# Designing a minibinder against the N-terminal domain of DsbD

The target is the N-terminal domain of a bacterial DsbD-type thiol:disulfide interchange protein. The site is mostly loops: a stretch around a tyrosine, another around a phenylalanine, and a cysteine-bearing segment that runs into a pair of prolines. The binder is a helical protein of 65 residues.

Target sequence: MNCFSRIAGIALCAAAAFAQAPSSGVLTVTEPAKLIVKRTENPAFELKVSLRPGYHANSNTPTEEYLIPFKLTWEPGALEVAEVVYPKPKLEKYDFTDKPISVFGGEFSVVTKFKRAANPALGPGYITGKLRYQACNDKMCLPPKSVEIRLPILMQ

Starting binder: SREQMRKDALDMLEIFLRKLRENEIKPKEVIPFLPGIKEVEDPEVKRVLREVVEEIGKKGESFKL

The two are predicted to dock like this:
Amino acid sequence: MNCFSRIAGIALCAAAAFAQAPSSGVLTVTEPAKLIVKRTENPAFELKVSLRPGYHANSNTPTEEYLIPFKLTWEPGALEVAEVVYPKPKLEKYDFTDKPISVFGGEFSVVTKFKRAANPALGPGYITGKLRYQACNDKMCLPPKSVEIRLPILMQ
Amino acid sequence: SREQMRKDALDMLEIFLRKLRENEIKPKEVIPFLPGIKEVEDPEVKRVLREVVEEIGKKGESFKL
Repeated sequence: MNCFSRIAGIALCAAAAFAQAPSSGVLTVTEPAKLIVKRTENPAFELKVSLRPGYHANSNTPTEEYLIPFKLTWEPGALEVAEVVYPKPKLEKYDFTDKPISVFGGEFSVVTKFKRAANPALGPGYITGKLRYQACNDKMCLPPKSVEIRLPILMQ
Repeated sequence: SREQMRKDALDMLEIFLRKLRENEIKPKEVIPFLPGIKEVEDPEVKRVLREVVEEIGKKGESFKL
């Protein structure tokens, strides 16, 4: 209707949306904000995760041996991992399983509690994380994938 | 990485083979994972995938390779 009278707008909107959408696969994460790390604190980082409607991911506590767990890991550096806190999973029954499986869906957060390494490099830097996951819909499971997480930090 | 995809696929397939042969898993629980594994371009993955499909066939199901 009005879209055709704005041909440049329709073409830009459709092409832009379509061209940008492929980079936003089934799972997306919010780009990390810089983490300011003071000498007297143990910082925490909240990784915000979103799954496309109709998809779920295996939780960090899968119920079957063949299910690839949701797992966030970090390379050693100025910060060390004290704990990774996952949300409470849901038990969901799907047509292809006899038993419910443990999943994450929708929008949720994974919180990493850090502590300072011994003699860390001070000033600006970053630490690298990897989020490994396997997403499924109600009919099939996608191959496991990993997302690189670059967390900018300022070590004071 | 391609190495991680290969490892993940083989790990799943080996579990599927063992459980199918021991009657510990039903073909309907295995089949949803096979399309993703089929996309892995690795000769060993393809070989073991064929073994899984054969086991499924013995139990009355099929998956197109």

All structures and outcomes here come from computed predictions of the interface, not from measurements. Each variant is built on the best design so far and compared with it. In substitutions, the residue number is always the binder's.

## The Tyr66 region and the Asp98 edge

The first variant is F33I. Phe33, on the binder's second helix, nestles against the target's Tyr66, Leu67, Gln134 and Cys141. The substitution makes for a much worse predicted binder. No reliable bound arrangement emerges, perhaps because a short, branched side chain cannot bridge these target segments as a flat ring does.

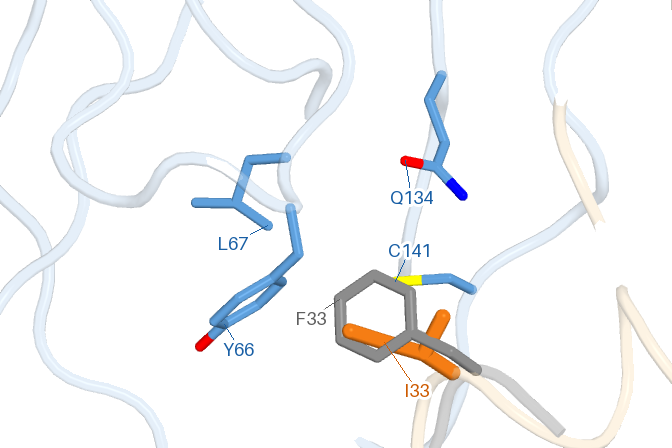
F33I beside target Tyr66, Leu67, Gln134 and Cys141, with the old side chain gray, the new one orange and target residues blue. Dashes in these pictures mark polar contacts in a single prediction; the text follows the consensus of the predictions, so the two can differ.

Next comes M12I+K28E. The binder's Met12, on helix 1, rests against target Ile68 and Pro144, while its Lys28, on helix 2, forms a salt bridge with target Asp98. The modelled grip loosens sharply, and the binder's placement becomes uncertain. Putting an acid opposite Asp98 could be responsible, but so could the branched isoleucine.

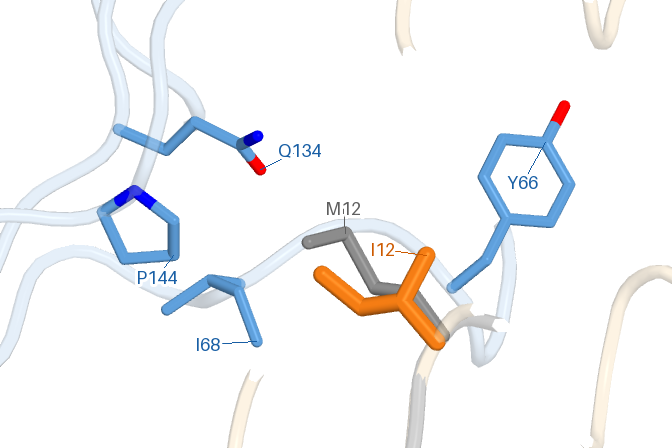
M12I with target Tyr66, Ile68, Gln134 and Pro144.

K26Y replaces a binder loop lysine that lies against target Asp98 and pairs with its charge. The predicted effect is strongly unfavorable. Tyrosine still touches Asp98 but cannot make the salt bridge, which suggests that charge matters more here than contact alone.

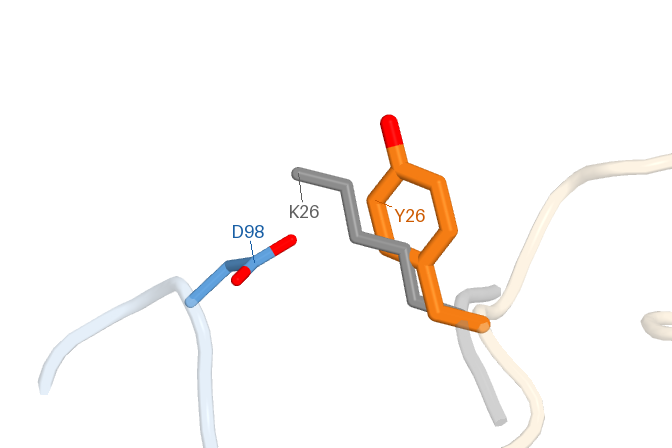
K26Y next to target Asp98.

In I25L+G36V, the binder's loop residue Ile25 starts out against target Tyr66, and Gly36 on helix 2 only grazes target Cys141 and Pro143. Predicted binding goes down. Leu25 keeps the Tyr66 contact and Val36 reaches target Leu142 and Pro143, but binder Met12 loses target Pro144. A small shift in fit may be the cost, and either substitution could cause it.

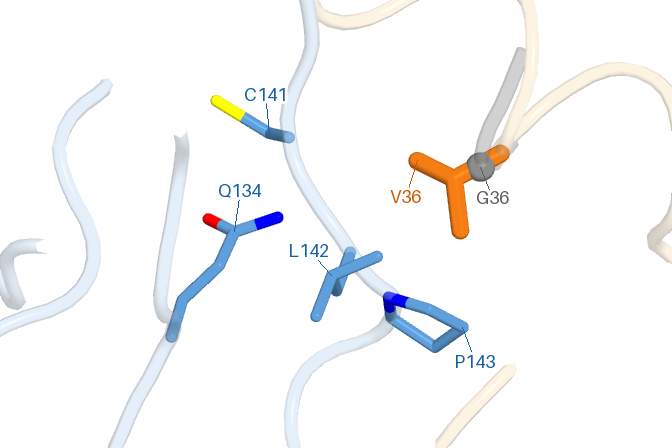
G36V with target Gln134, Cys141, Leu142 and Pro143.

F33H puts a smaller, polar ring where phenylalanine meets target Tyr66, Leu67, Gln134 and Cys141. Computed binding deteriorates badly, with no dependable docking. Histidine's nitrogens need hydrogen-bond partners that this largely nonpolar spot may not offer.

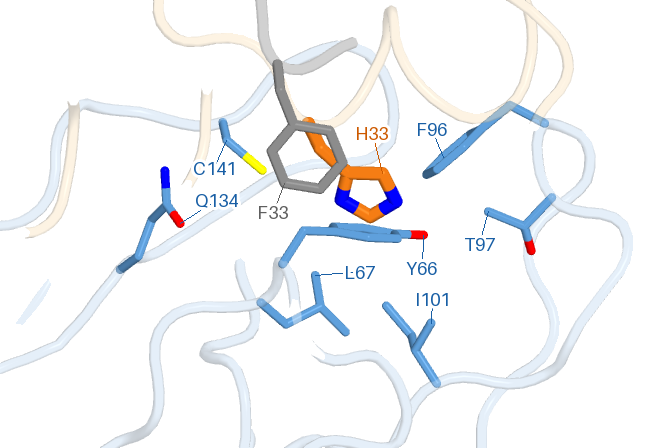
F33H among target residues including Tyr66, Leu67, Phe96, Gln134 and Cys141.

F33W tries a larger ring against those same target residues. This makes for a far poorer binder in the prediction, which again cannot place it with confidence. The indole is probably too bulky, so being aromatic is not enough.

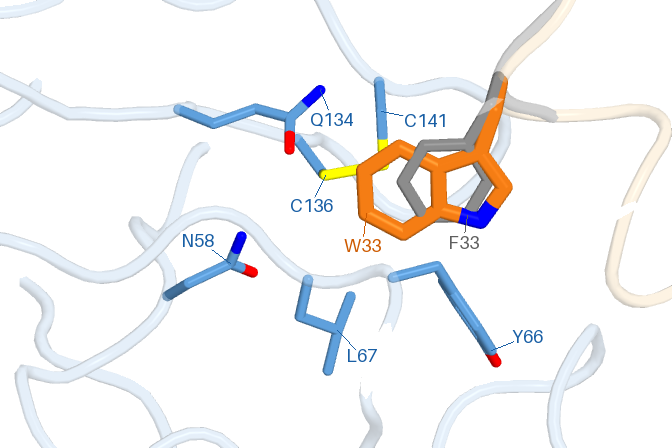
F33W, laid onto the earlier design's pose, near target residues including Tyr66, Leu67, Gln134 and Cys141.

## Helix 1 and the rim of the site

R18I changes a helix 1 arginine that forms a salt bridge with target Glu65. The predicted hold weakens. Ile18 makes no lasting contact with the target, so the charge pair seems to be lost with nothing in return.

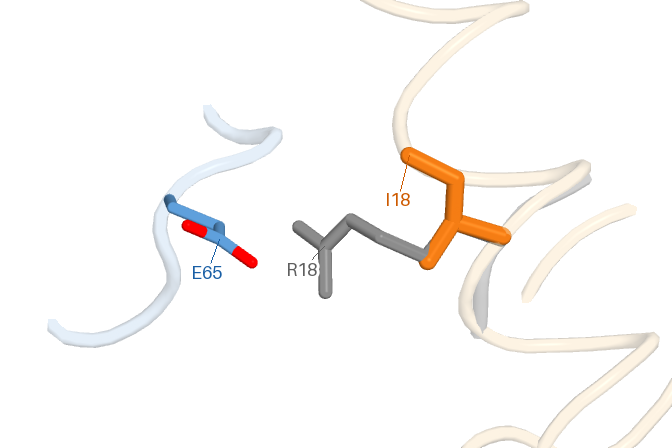
R18I opposite target Glu65.

R18K+E39R keeps a positive charge at that Glu65-facing position and reverses the charge of binder Glu39, which brushes target Pro143 from helix 2. The modelled effect is unfavorable. Lys18 does not hold on to Glu65, and Arg39 only skims target Met140 and Pro143. As with isoleucine, losing arginine's long reach and forked charged group is a plausible cause, though E39R may contribute.

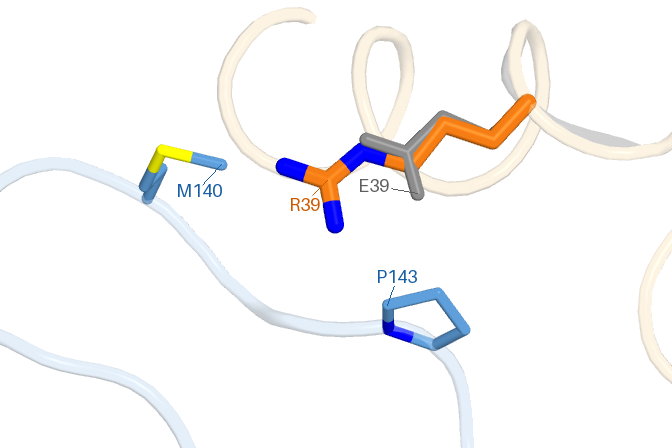
E39R near target Met140 and Pro143.

M12N+K64E alters the binder methionine lying against target Ile68 and Pro144, plus a lysine near the binder's C-terminus that has no regular target contact. Predicted binding goes up, and this becomes the best design so far, with both substitutions carried forward. Asn12 lightly touches target Tyr66 and Ile68, Glu64 stays clear of the target, and binder Phe33 loses its contact with target Gln134. These contacts do not explain the gain, and neither substitution can take the credit alone.

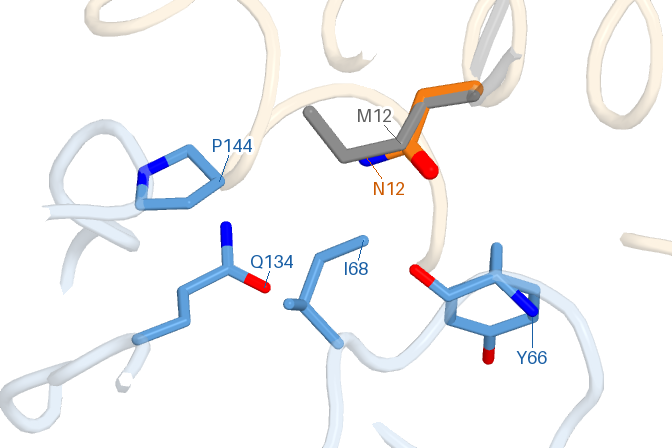
M12N with target Tyr66, Ile68, Gln134 and Pro144.

## Around Cys141 and the prolines

F33L+E39R replaces the binder ring that now sits against target Tyr66, Leu67 and Cys141, along with the glutamate at the edge of target Pro143. Computed binding falls steeply, and no trustworthy complex results. Given the other substitutions at position 33, the missing ring is the likelier cause, though this pair cannot establish that.

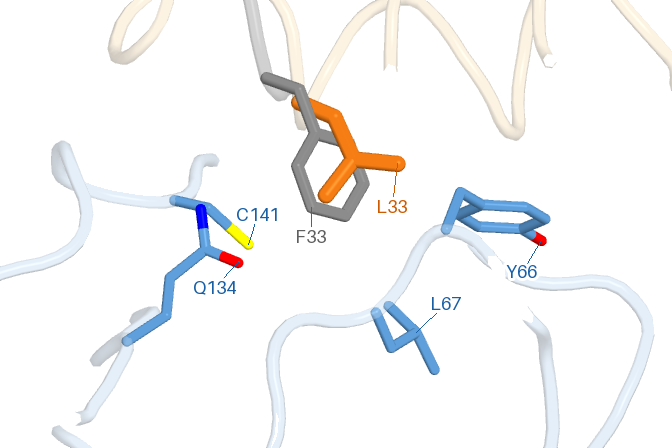
F33L with target Tyr66, Leu67, Gln134 and Cys141.

In D8L+G36A, the binder's helix 1 Asp8 begins with a salt bridge to target Arg132 and a contact with Pro144, while Gly36 just reaches target Cys141 and Pro143. The pair makes for a worse predicted binder. Leu8 lies against target Ile68, Arg132 and Pro144, and Ala36 against Pro143. Binder Met5 also gains target Pro144, and Asn12 settles against target Tyr66 and hydrogen-bonds to its backbone. The lost salt bridge may outweigh all this added contact, although the alanine's share is unknown.

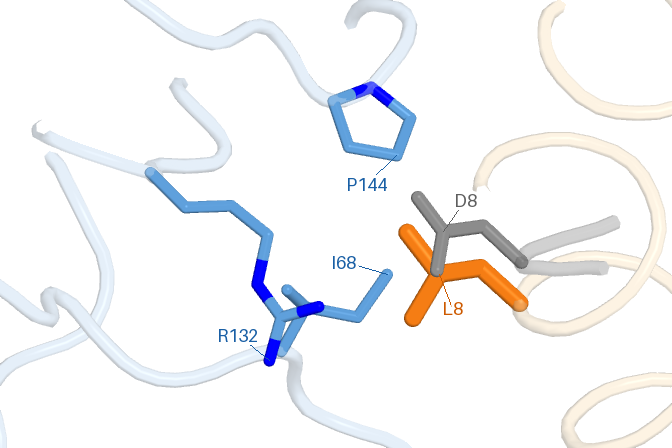
D8L beside target Ile68, Arg132 and Pro144.

## The Asp98 and Tyr66 loops, and the binder's outer parts

E29Q+E64D neutralizes a helix 2 glutamate that sits against the like-charged target Asp98, and shortens the binder's noncontacting Glu64. The modelled grip loosens greatly. The binder docks differently, with Gln29 against target Tyr66 and Ile68 and Asp64 still out of contact. Glu29 may help maintain the original arrangement despite the apparent repulsion, but its effect is not isolated.

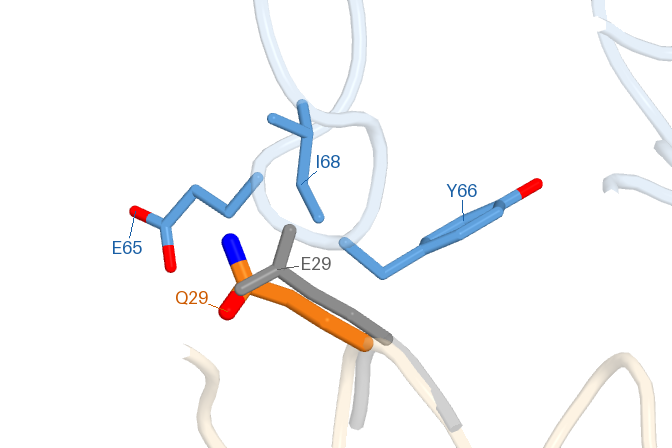
E29Q near target Glu65, Tyr66 and Ile68, with the old binder laid onto the new pose.

I15H+I25W changes binder Ile15, which meets target Glu65 and Tyr66 from helix 1, and Ile25, which also leans on Tyr66. The predicted effect is very unfavorable, leaving the binding mode unresolved. A polar ring and a bulky one may each disturb the close nonpolar fit around the tyrosine.

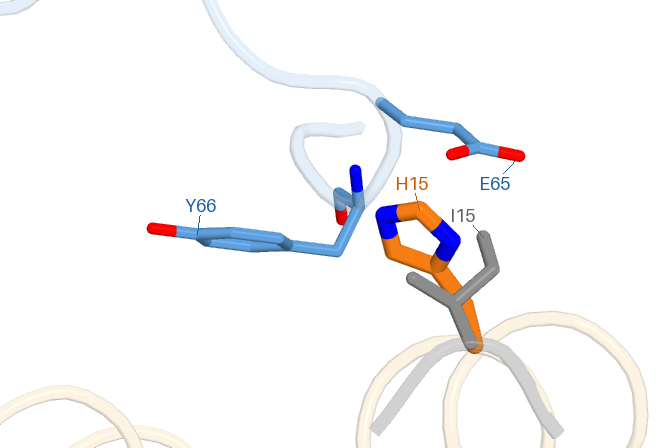
I15H, laid onto the earlier design's pose, with target Glu65 and Tyr66.

I56L is a conservative swap on the binder's third helix, at a position with no sustained target contact. Predicted binding drops. Leucine does not engage the target either, so any cause is presumably indirect, such as altered packing between the binder's helices.

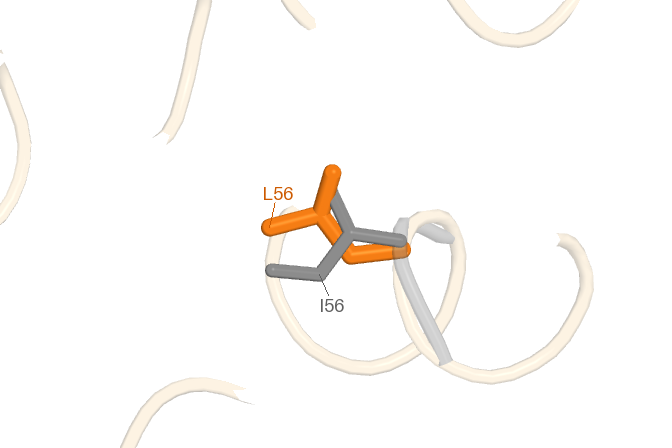
I56L, with no target residue close enough to be drawn.

F33L now appears alone, removing the ring from target Tyr66, Leu67 and Cys141. Computed binding deteriorates severely, with no convincing docked structure. Leucine by itself is therefore enough to cause a loss like that of F33L+E39R. Together with isoleucine, histidine and tryptophan, it points to a need for phenylalanine's particular size, flatness and nonpolar character.

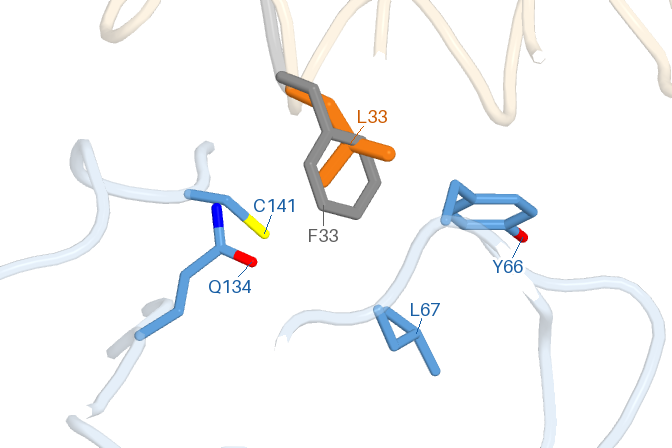
F33L, laid onto the earlier design's pose, with target Tyr66, Leu67, Gln134 and Cys141.

F16Y+K28A adds a hydroxyl to the helix 1 phenylalanine touching target Tyr66 and removes the Lys28 salt bridge to target Asp98. The result is a much weaker predicted binder whose position cannot be pinned down. Either a poorly accommodated hydroxyl or the missing charge could account for it.

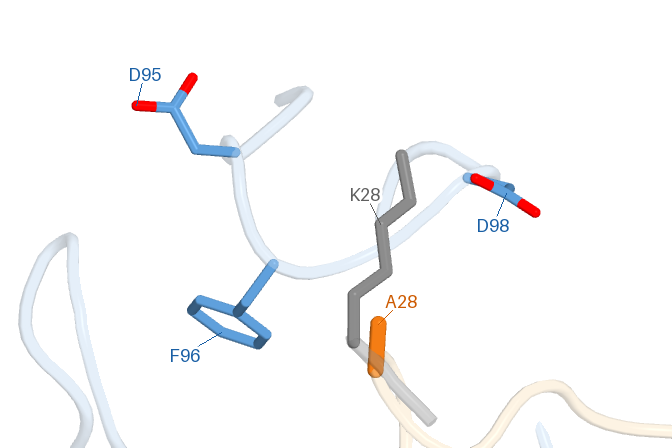
K28A near target Asp95, Phe96 and Asp98.

## The Cys141 to Pro144 segment

G36W places the largest side chain where the binder's glycine makes only glancing contact with target Cys141 and Pro143. The modelled grip tightens greatly, and the substitution is kept. Trp36 spreads across target Cys141, Leu142, Pro143 and Pro144. Binder Met5 gains target Pro143, and Asn12 hydrogen-bonds to the backbone of target Tyr66. The gain comes even though binder Lys28 loses its Asp98 salt bridge and ends up near the like-charged target Lys93.

Aromatic rings stack well against prolines, and the broad indole probably covers surface that glycine leaves open. Valine and alanine, each tried only with another substitution, cover less of this segment.

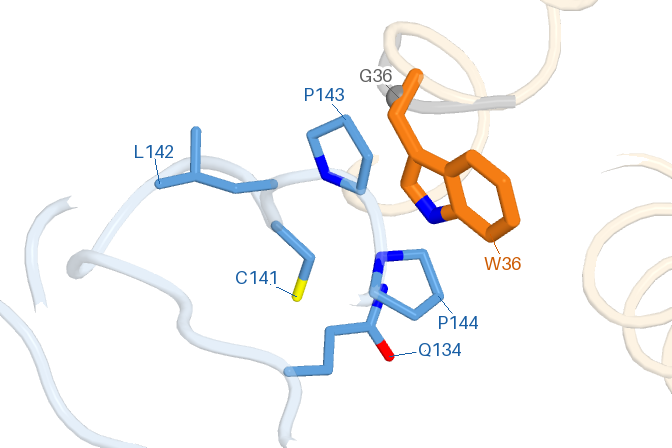
G36W with target Gln134, Cys141, Leu142, Pro143 and Pro144.

## What this target wants from a binder

The best design overall carries M12N+G36W+K64E. It is predicted to bind far better than the starting binder, with a confidently modelled interface.

Final binder: SREQMRKDALDNLEIFLRKLRENEIKPKEVIPFLPWIKEVEDPEVKRVLREVVEEIGKKGESFEL

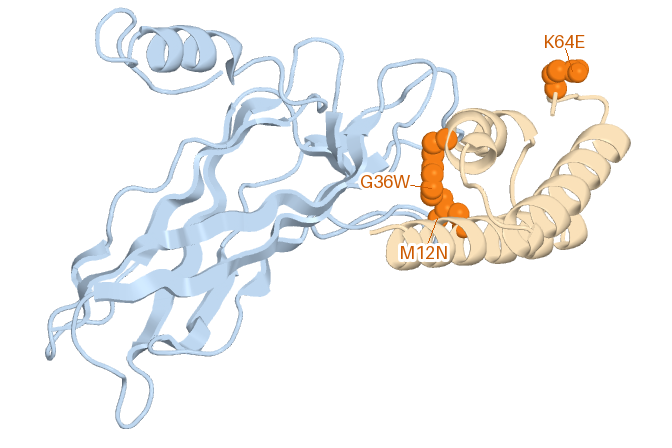
The final complex, with the target pale blue, the binder pale orange and side chains that differ from the start as orange spheres.

The predictions favor two aromatic anchors on the binder's second helix: Phe33 against target Tyr66, Leu67 and Cys141, and Trp36 across target Cys141 to Pro144. Nearby, binder Pro32 contacts target Phe96 and Met140 and makes a backbone hydrogen bond with Cys141, while Pro35 rests on Met140. Neither proline is varied here.

Around target Tyr66, the favored design keeps nonpolar Ile15, Phe16 and Ile25, with Asn12 bonding to the tyrosine's backbone. The evidence for these comes only from paired substitutions.

At the rim, the predictions favor complementary charges: binder Arg18 for target Glu65, Lys26 for Asp98 and, less certainly, Asp8 for Arg132. The Lys28 salt bridge appears dispensable once Trp36 is present.

The main things to avoid are replacing Phe33, trading those rim charge pairs for uncharged contact, and crowding target Tyr66 with bulkier or more polar groups. Even tidy-looking changes deserve caution, since both the variant that neutralizes Glu29 and the conservative swap at Ile56 are predicted to weaken binding.